# Nanobody variants against a ParE-like toxin

The target is a ParE-like toxin domain-containing protein from a type II toxin-antitoxin system of Bacillales. Its binding site spans helices rich in lysine and arginine, together with neighbouring strands and loops.

Target sequence: MSEYRYKLSSRAKQVLKKIKDKALLRRYQATMWAICERPFEGDPKVGDLGGVFTVGFRYVDGEHRVAYTVVEDGDTEPFVLILLVGTRENFYEELKRIWKGL

Starting nanobody: EVQLVESGGGLVQAGGSLRLSCAASGFTSNDVINDWYRQAPGKQRVVVASIWDEDVALYSNSVKGRFTISRDNAKNTVYLQMNSLKPEDTAVYYCAANDLDDDDDDGSKYWGQGTQVTVSS

Folding the sequences together gives this model.
């Protein structure tokens, strides 16, 4: 079983940096690790978000999501790019803005 | 500018202990996620431990309870204490860093050159 490495988008970094709840951070760390272990088992998106996957988990304040894509450059080791993390309410609207700007 | 240098690897008998160090330079803040990865012969590089700042640590199931990741922000150094070592822990160990204050849109991840750990039975 191969494990991918990950990178974080600027926006994902901004959100993670603001989280002060250590238990929530641990849940995000565990989720990102699980994504890297099996990146194609996430929920594949379609349409404007084609190429994006998400994984979710429930926490005490509701549903959280991690959006990512798998970057494969045939000459280098592939990696997971974490695009966005956060709660569900405005998650997909922001994700579309990030994805479109890439 | 950013450099990570691992040390502390070597040969040890099964059941023994080693402490790996990862000295970092060129970072401007404590908002860094540090990871330890290992790559066994013929296998892919896999993460074994991760730490955010000094407080939030996560371990793979294969090392949980035996390895402890820690970080000394004053020395800008990350450690991996490896106890109860087994032959299957034999690998090149790499430290990595994600700088959360970096504005790079595709992420910035920095890697050390690796340190060999060999556990004999």
């Amino acid at each position: 079983m191969s494990e991918y490495r990950y990178k974080l988008s600027s926006r994902a970094k901004q959100v993670l940096k603001k989280i002060k709840d250590k238990a929530l951070l641990r849940r995000y760390q565990a989720t990102m690790w699980a994504i890297c272990e099996r990146p194609f088992e996430g929920d594949p998106k379609v349409g404007d978000l084609g190429g994006v996957f998400t994984v979710g988990f429930r926490y005490v304040d509701g549903e959280h999501r991690v959006a990512y894509t798998v970057v494969e450059d045939g000459d280098t080791e592939p990696f997971v790019l974490i695009l966005l993390v956060g709660t569900r309410e405005n998650f997909y609207e922001e994700l579309k803005r990030i994805w479109k700007g890439l | 500018e950013v450099q990570l240098v691992e040390s502390g690897g070597g040969l040890v008998q099964a059941g023994g202990s080693l402490r790996l160090s990862c000295a970092a330079s060129g970072f401007t803040s404590n908002d860094v996620i540090n990871d330890w990865y290992r790559q066994a012969p013929g296998k892919q590089r896999v993460v074994v431990a991760s730490i955010w700042d000094e407080d939030v640590a996560l371990y793979s199931n294969s090392v949980k309870g035996r390895f402890t990741i820690s970080r000394d922000n004053a020395k800008n150094t990350v450690y991996l204490q490896m106890n109860s070592l087994k032959p299957e822990d034999t690998a090149v160990y790499y430290c990595a860093a994600n700088d959360l204050d970096d504005d790079d849109d595709d992420g910035s991840k920095y890697w050390g050159q690796g340190t060999q750990v060999t556990v004999s039975s």

All structures and binding outcomes here are computed predictions, untested by experiment. Numbering is sequential along each chain, and residues are the nanobody's unless attributed to the target. Each trial is compared with the parent sequence, the best design so far, and changes carry forward only where stated.

## S50K and N98R

Q: What follows from placing positive charges in CDR2 (S50K) and CDR3 (N98R)?

A: The pair is predicted to impair binding severely. Ser50 hydrogen-bonds to target Gln29 and Asn98 rests against target Leu8, whereas the variant has no reliable placement. Long cationic side chains may suit this basic surface poorly.

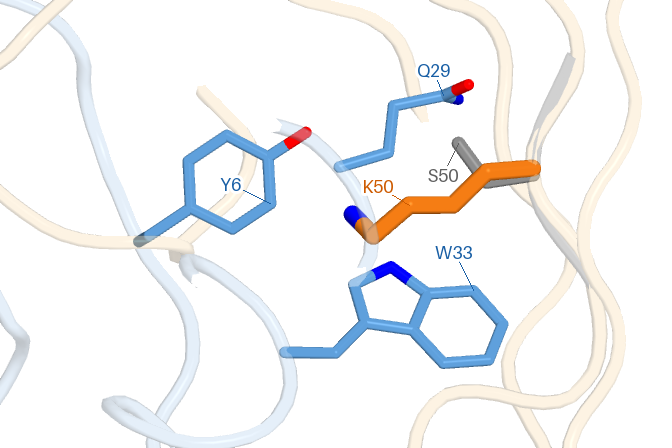
S50K overlaid on the parent's pose near target Tyr6, Gln29 and Trp33, with the old side chain gray, the new orange and the target blue. Dashes in these pictures mark polar contacts in a single prediction; the text counts only contacts that most of the models share.

## A57T

Q: How does A57T, in CDR2, fare?

A: The modelled interface improves greatly, and A57T carries forward. Ala57's backbone bonds to target Arg26, while Thr57 only grazes target Gln29. The benefit may be indirect: Asp55's backbone takes over that bond, and Asp35 gains one to target Tyr6.

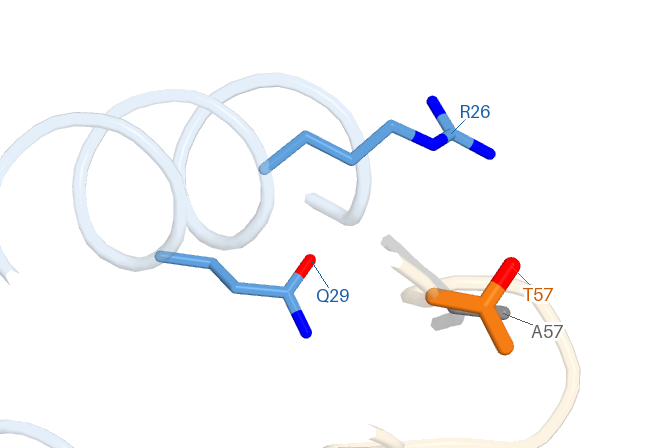
A57T with target Arg26 and Gln29.

## D55K and D99I

Q: What happens when D55K (CDR2) and D99I (CDR3) remove two acids?

A: They are expected to reduce affinity. Both aspartates make backbone hydrogen bonds, to target Arg26 and Lys13 respectively, and their replacements hardly reach the target. Losing negative charge beside basic helices probably contributes.

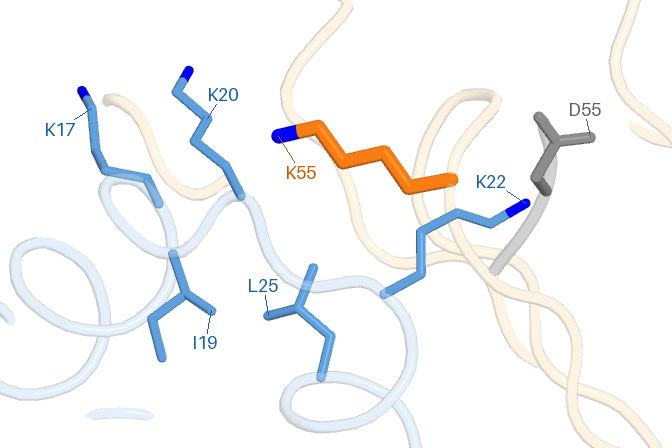
D55K near target Lys17, Lys20 and Lys22, with the parent overlaid on the new pose.

## V56Q

Q: What does the polar change V56Q do in CDR2?

A: It gives a much poorer predicted binder. Val56 nestles among target Lys22, Leu25, Arg26 and Gln29. Glutamine bonds to the target's Lys22 backbone but packs against only the first two, suggesting that a compact hydrophobic group fits better.

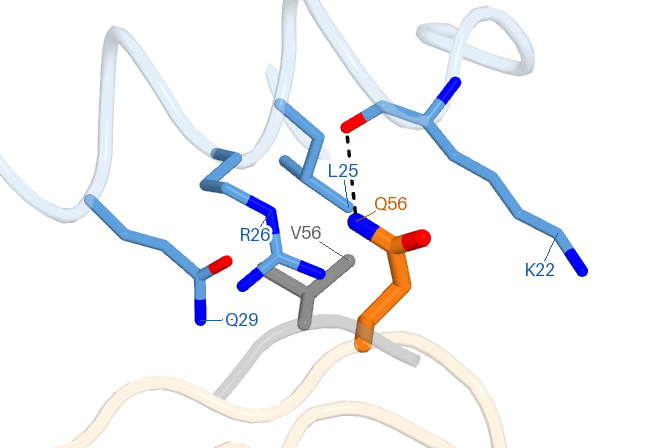
V56Q with target Lys22, Leu25, Arg26 and Gln29.

## N98L

Q: How does hydrophobic N98L affect CDR3?

A: Predicted binding is essentially unchanged. Leucine extends asparagine's contact with target Leu8 to target Tyr6 and Lys13, but backbone hydrogen bonds from Val56 and Asp99 disappear, perhaps cancelling the gain.

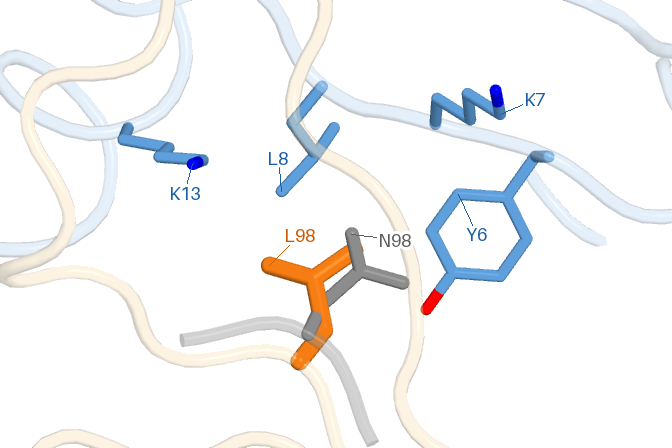
N98L with target Tyr6, Leu8 and Lys13.

## W52L and V56D

Q: What comes of combining W52L and V56D in CDR2?

A: The modelled interface deteriorates sharply, leaving no dependable pose. Trp52 covers a patch including target Leu16, Leu25 and Met32, with Val56 alongside. Shrinking one and charging the other plausibly dismantles this hydrophobic cluster.

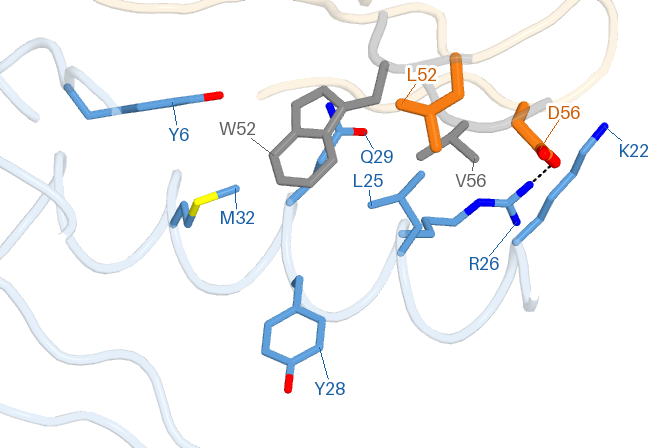
W52L and V56D with target Leu25, Gln29 and Met32.

## V56F and D105Y

Q: How do the aromatic changes V56F (CDR2) and D105Y (CDR3) perform?

A: The variant is far inferior by the score, and its position on the target is uncertain. Asp105 only skirts target Ser9 and Ser10, so crowding at closely packed position 56 seems the likelier cause.

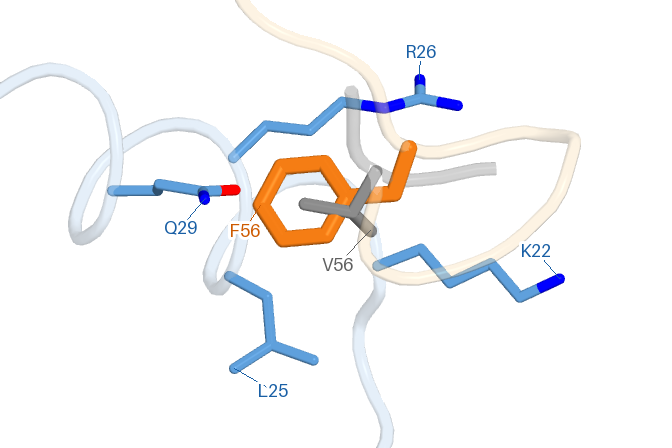
V56F with target Lys22, Leu25, Arg26 and Gln29.

## N34V and K109L

Q: What results from N34V in CDR1 with K109L in CDR3?

A: Together they are expected to enhance affinity, and both join the parent sequence. Position 34 makes no lasting target contact either way. Lys109's bond to the target's Tyr6 backbone gives way to leucine packing against target Arg5 and Lys7. Removing a positive charge there may help, though neither change is tested alone.

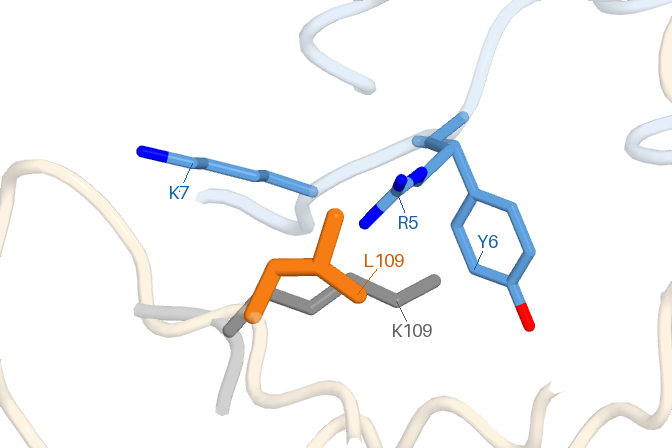
K109L with target Arg5, Tyr6 and Lys7.

## V56W and D105Y

Q: What if V56W in CDR2 accompanies D105Y in CDR3?

A: A far poorer predicted binder results, with no convincing pose. Tryptophan probably overfills valine's space against target Lys22, Leu25 and Arg26, although replacing Asp105, near target Ser10, could also matter.

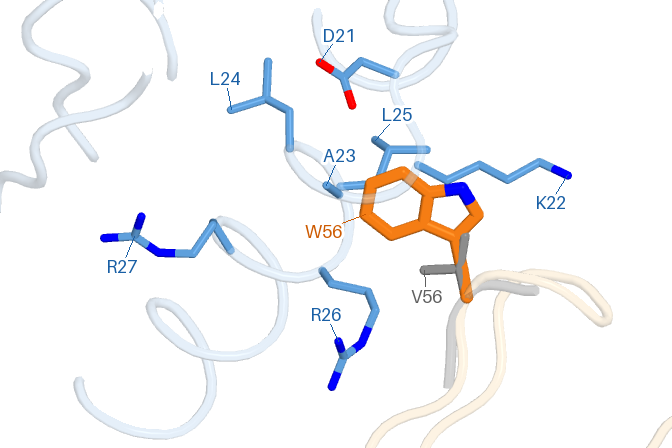
V56W overlaid on the parent's pose near target Lys22, Leu25 and Arg26.

## L58K

Q: What is the effect of charging CDR2 with L58K?

A: Expected affinity stays about level. Like leucine, lysine lies against target Gln29, Ala30 and Trp33, presumably using its hydrocarbon stem as a substitute.

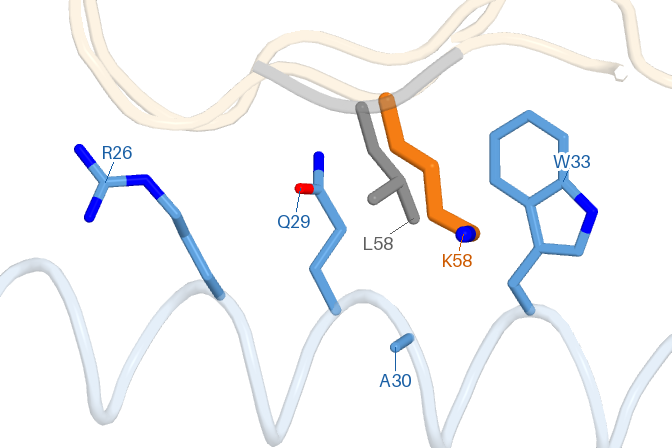
L58K with target Gln29, Ala30 and Trp33.

## N30S and V56F

Q: How does N30S (CDR1) do alongside V56F (CDR2)?

A: The combination is predicted to impair binding greatly. Neither residue at position 30 steadily touches the target. Phe56 trades target Lys22 for Gln29, and Arg45 loses its hydrogen bonds to target Glu3, suggesting that the ring displaces the nanobody.

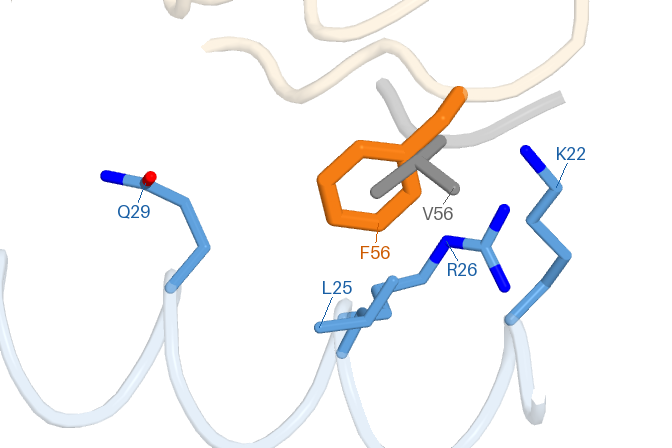
V56F beside target Lys22, Leu25, Arg26 and Gln29.

## N98Q

Q: What does lengthening a CDR3 amide with N98Q do?

A: The modelled interface holds steady. Glutamine keeps asparagine's bond to the target's Tyr6 backbone and adds one to target Leu8. Losses elsewhere, including Asp35's packing against target Tyr6, may offset this.

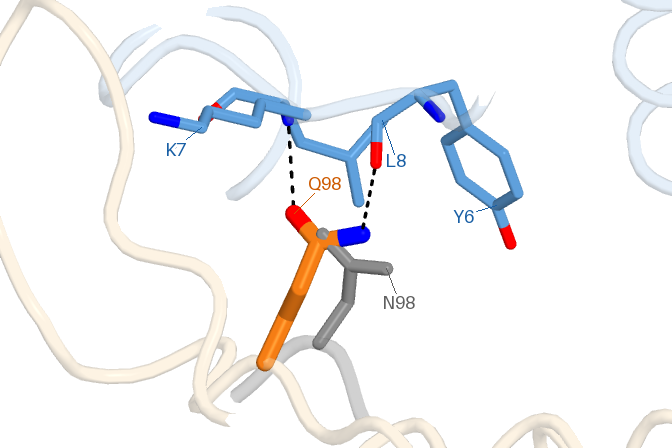
N98Q with target Tyr6, Lys7 and Leu8.

## D103S

Q: How does D103S, in CDR3, compare?

A: It is a comparable predicted binder. Both aspartate and serine merely brush target Ser10, so this charge appears dispensable.

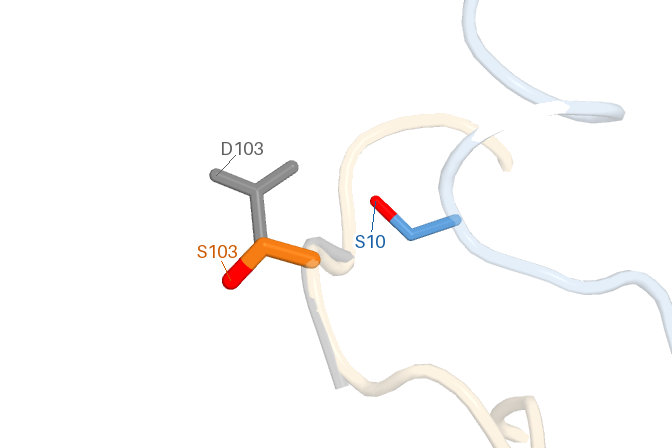
D103S with target Ser10.

## N98S and D101Y

Q: What do N98S and D101Y do together in CDR3?

A: They are expected to reduce affinity. Serine gives up Asn98's hold on target Tyr6 and Leu8, and tyrosine cannot keep Asp101's salt bridge to target Lys17. Either loss could matter, even though Asp31 picks up the bridge.

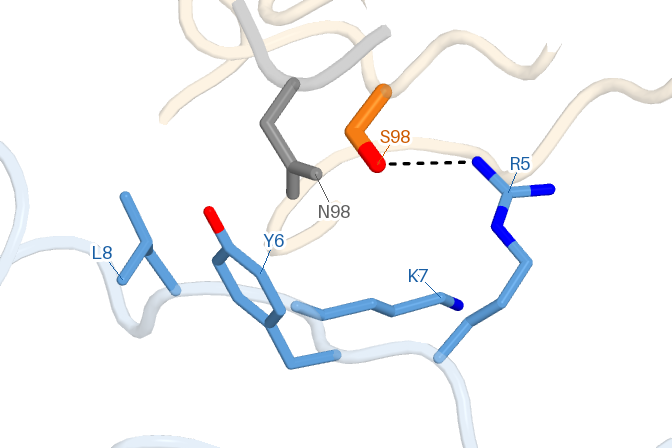
N98S with target Arg5, Tyr6 and Leu8.

## D106I

Q: What happens when D106I makes a CDR3 acid hydrophobic?

A: The variant is superior by the score and becomes the parent sequence. Asp106 scarcely meets target Lys7, and isoleucine has no stable target contact. The gain may come from loop rearrangement, as Asp105 now forms a salt bridge with target Lys7 and Trp111 hydrogen-bonds to target Glu77.

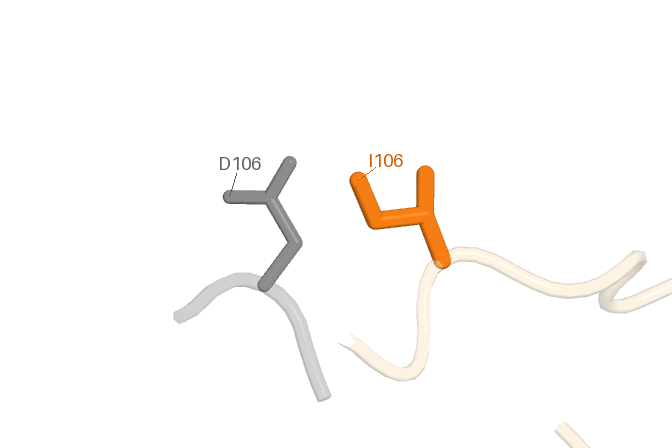
D106I with the parent overlaid on the new pose and no target residue near enough to show.

## I33H

Q: How does I33H fare in CDR1?

A: The modelled interface deteriorates. Histidine hydrogen-bonds to target Tyr6 and Gln29, which isoleucine only grazes. However, Asp35, Asp53 and Asn98 lose polar links to target Trp33, Lys22 and Tyr6 respectively, apparently a greater cost.

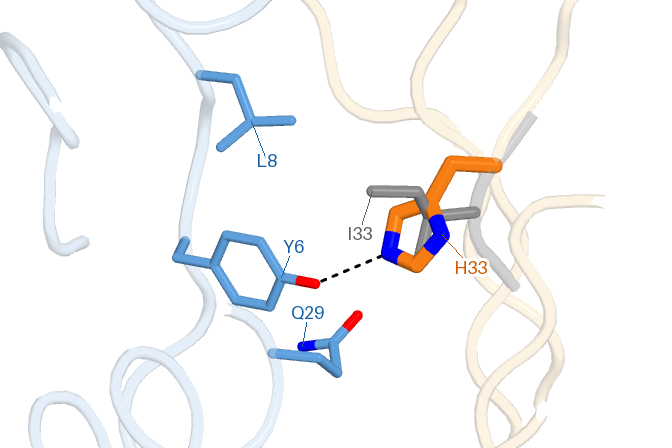
I33H with target Tyr6, Leu8 and Gln29.

## L58F

Q: What does the aromatic change L58F do in CDR2?

A: It is expected to reduce affinity markedly. Phenylalanine touches target Gln29, Ala30 and Trp33 just as leucine does, so local contacts do not explain this. Its rigid bulk may shift the interface, since Asp35's bond to target Trp33 and Asp105's salt bridge vanish.

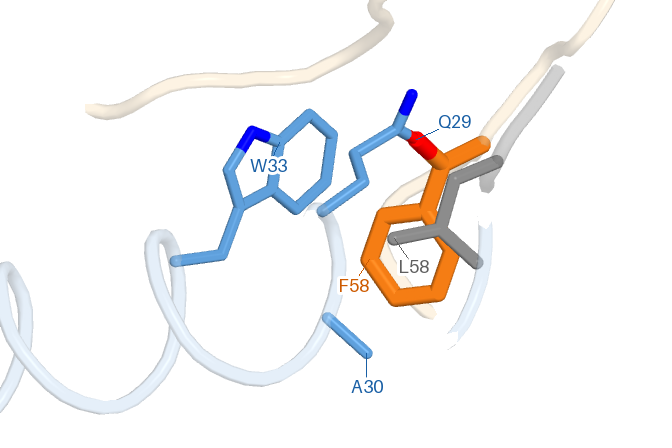
L58F with target Gln29, Ala30 and Trp33.

## D35I

Q: What follows from D35I in CDR1?

A: The result is a poorer predicted binder. Isoleucine still leans on target Tyr6 but cannot reproduce aspartate's hydrogen bonds to target Tyr6 and Trp33, which likely explains the decline.

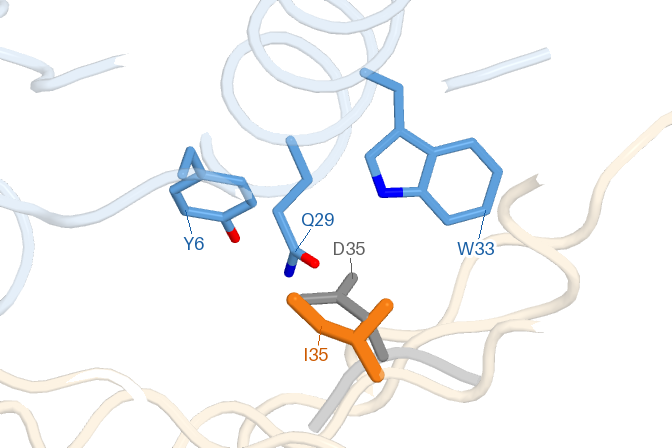
D35I with target Tyr6, Gln29 and Trp33.

## L100F and D105L

Q: How do L100F and D105L affect CDR3?

A: They are predicted to impair binding substantially. Phe100 keeps leucine's contacts with target Lys13 and Lys17 and adds target Leu16. Leu105 reaches target Ser10 and Leu102 but forfeits the salt bridge to target Lys7. Added bulk or lost charge could be responsible.

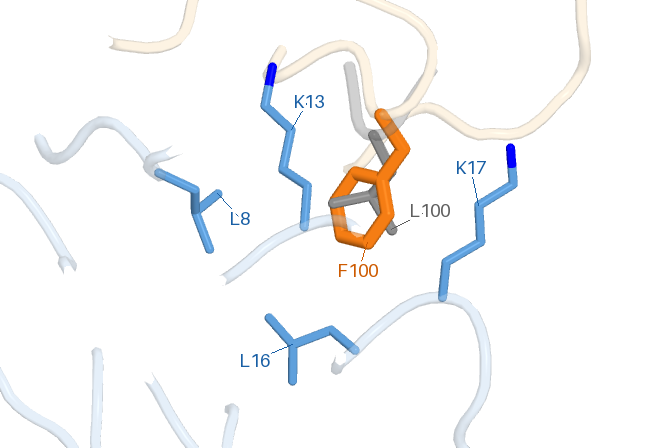
L100F with target Lys13, Leu16 and Lys17.

## A57T, N34V, K109L and D106I together

The best design overall carries these four changes. It is a far better predicted binder than the start, with a confidently modelled interface.

Final sequence: EVQLVESGGGLVQAGGSLRLSCAASGFTSNDVIVDWYRQAPGKQRVVVASIWDEDVTLYSNSVKGRFTISRDNAKNTVYLQMNSLKPEDTAVYYCAANDLDDDDDIGSLYWGQGTQVTVSS

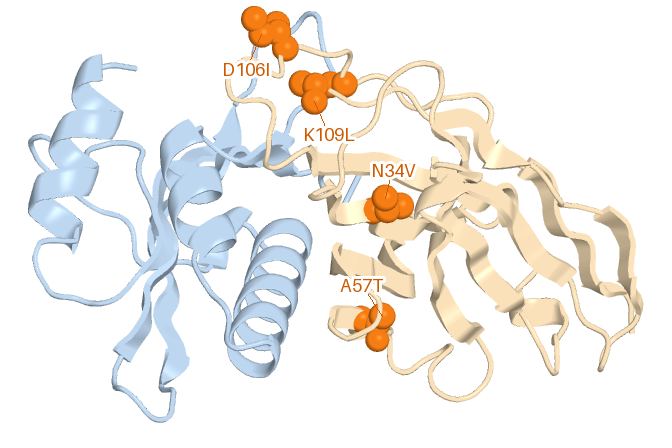
The whole final complex, with the target pale blue, the nanobody pale orange and side chains differing from the start as orange spheres.

## What this target wants

Against the target's helices, the predictions favor hydrophobic packing from a large Trp52, a compact Val56 and Leu100, with leucine or flexible lysine at 58. Along its first strand, they favor hydrogen bonding from Asp35, a medium-sized residue at 98 (asparagine, glutamine or leucine), and Leu109, tested only with Val34. Asp53, Asp101 and Asp105 pair with target lysines, while Thr57 and Ile106 seem to help indirectly.

The predictions argue against larger or polar residues at 56, phenylalanine at 58, histidine at 33, paired positive charges at 50 and 98, and removing acids that bond to the target. A new local contact is worth little if the rest of the modelled interface loosens.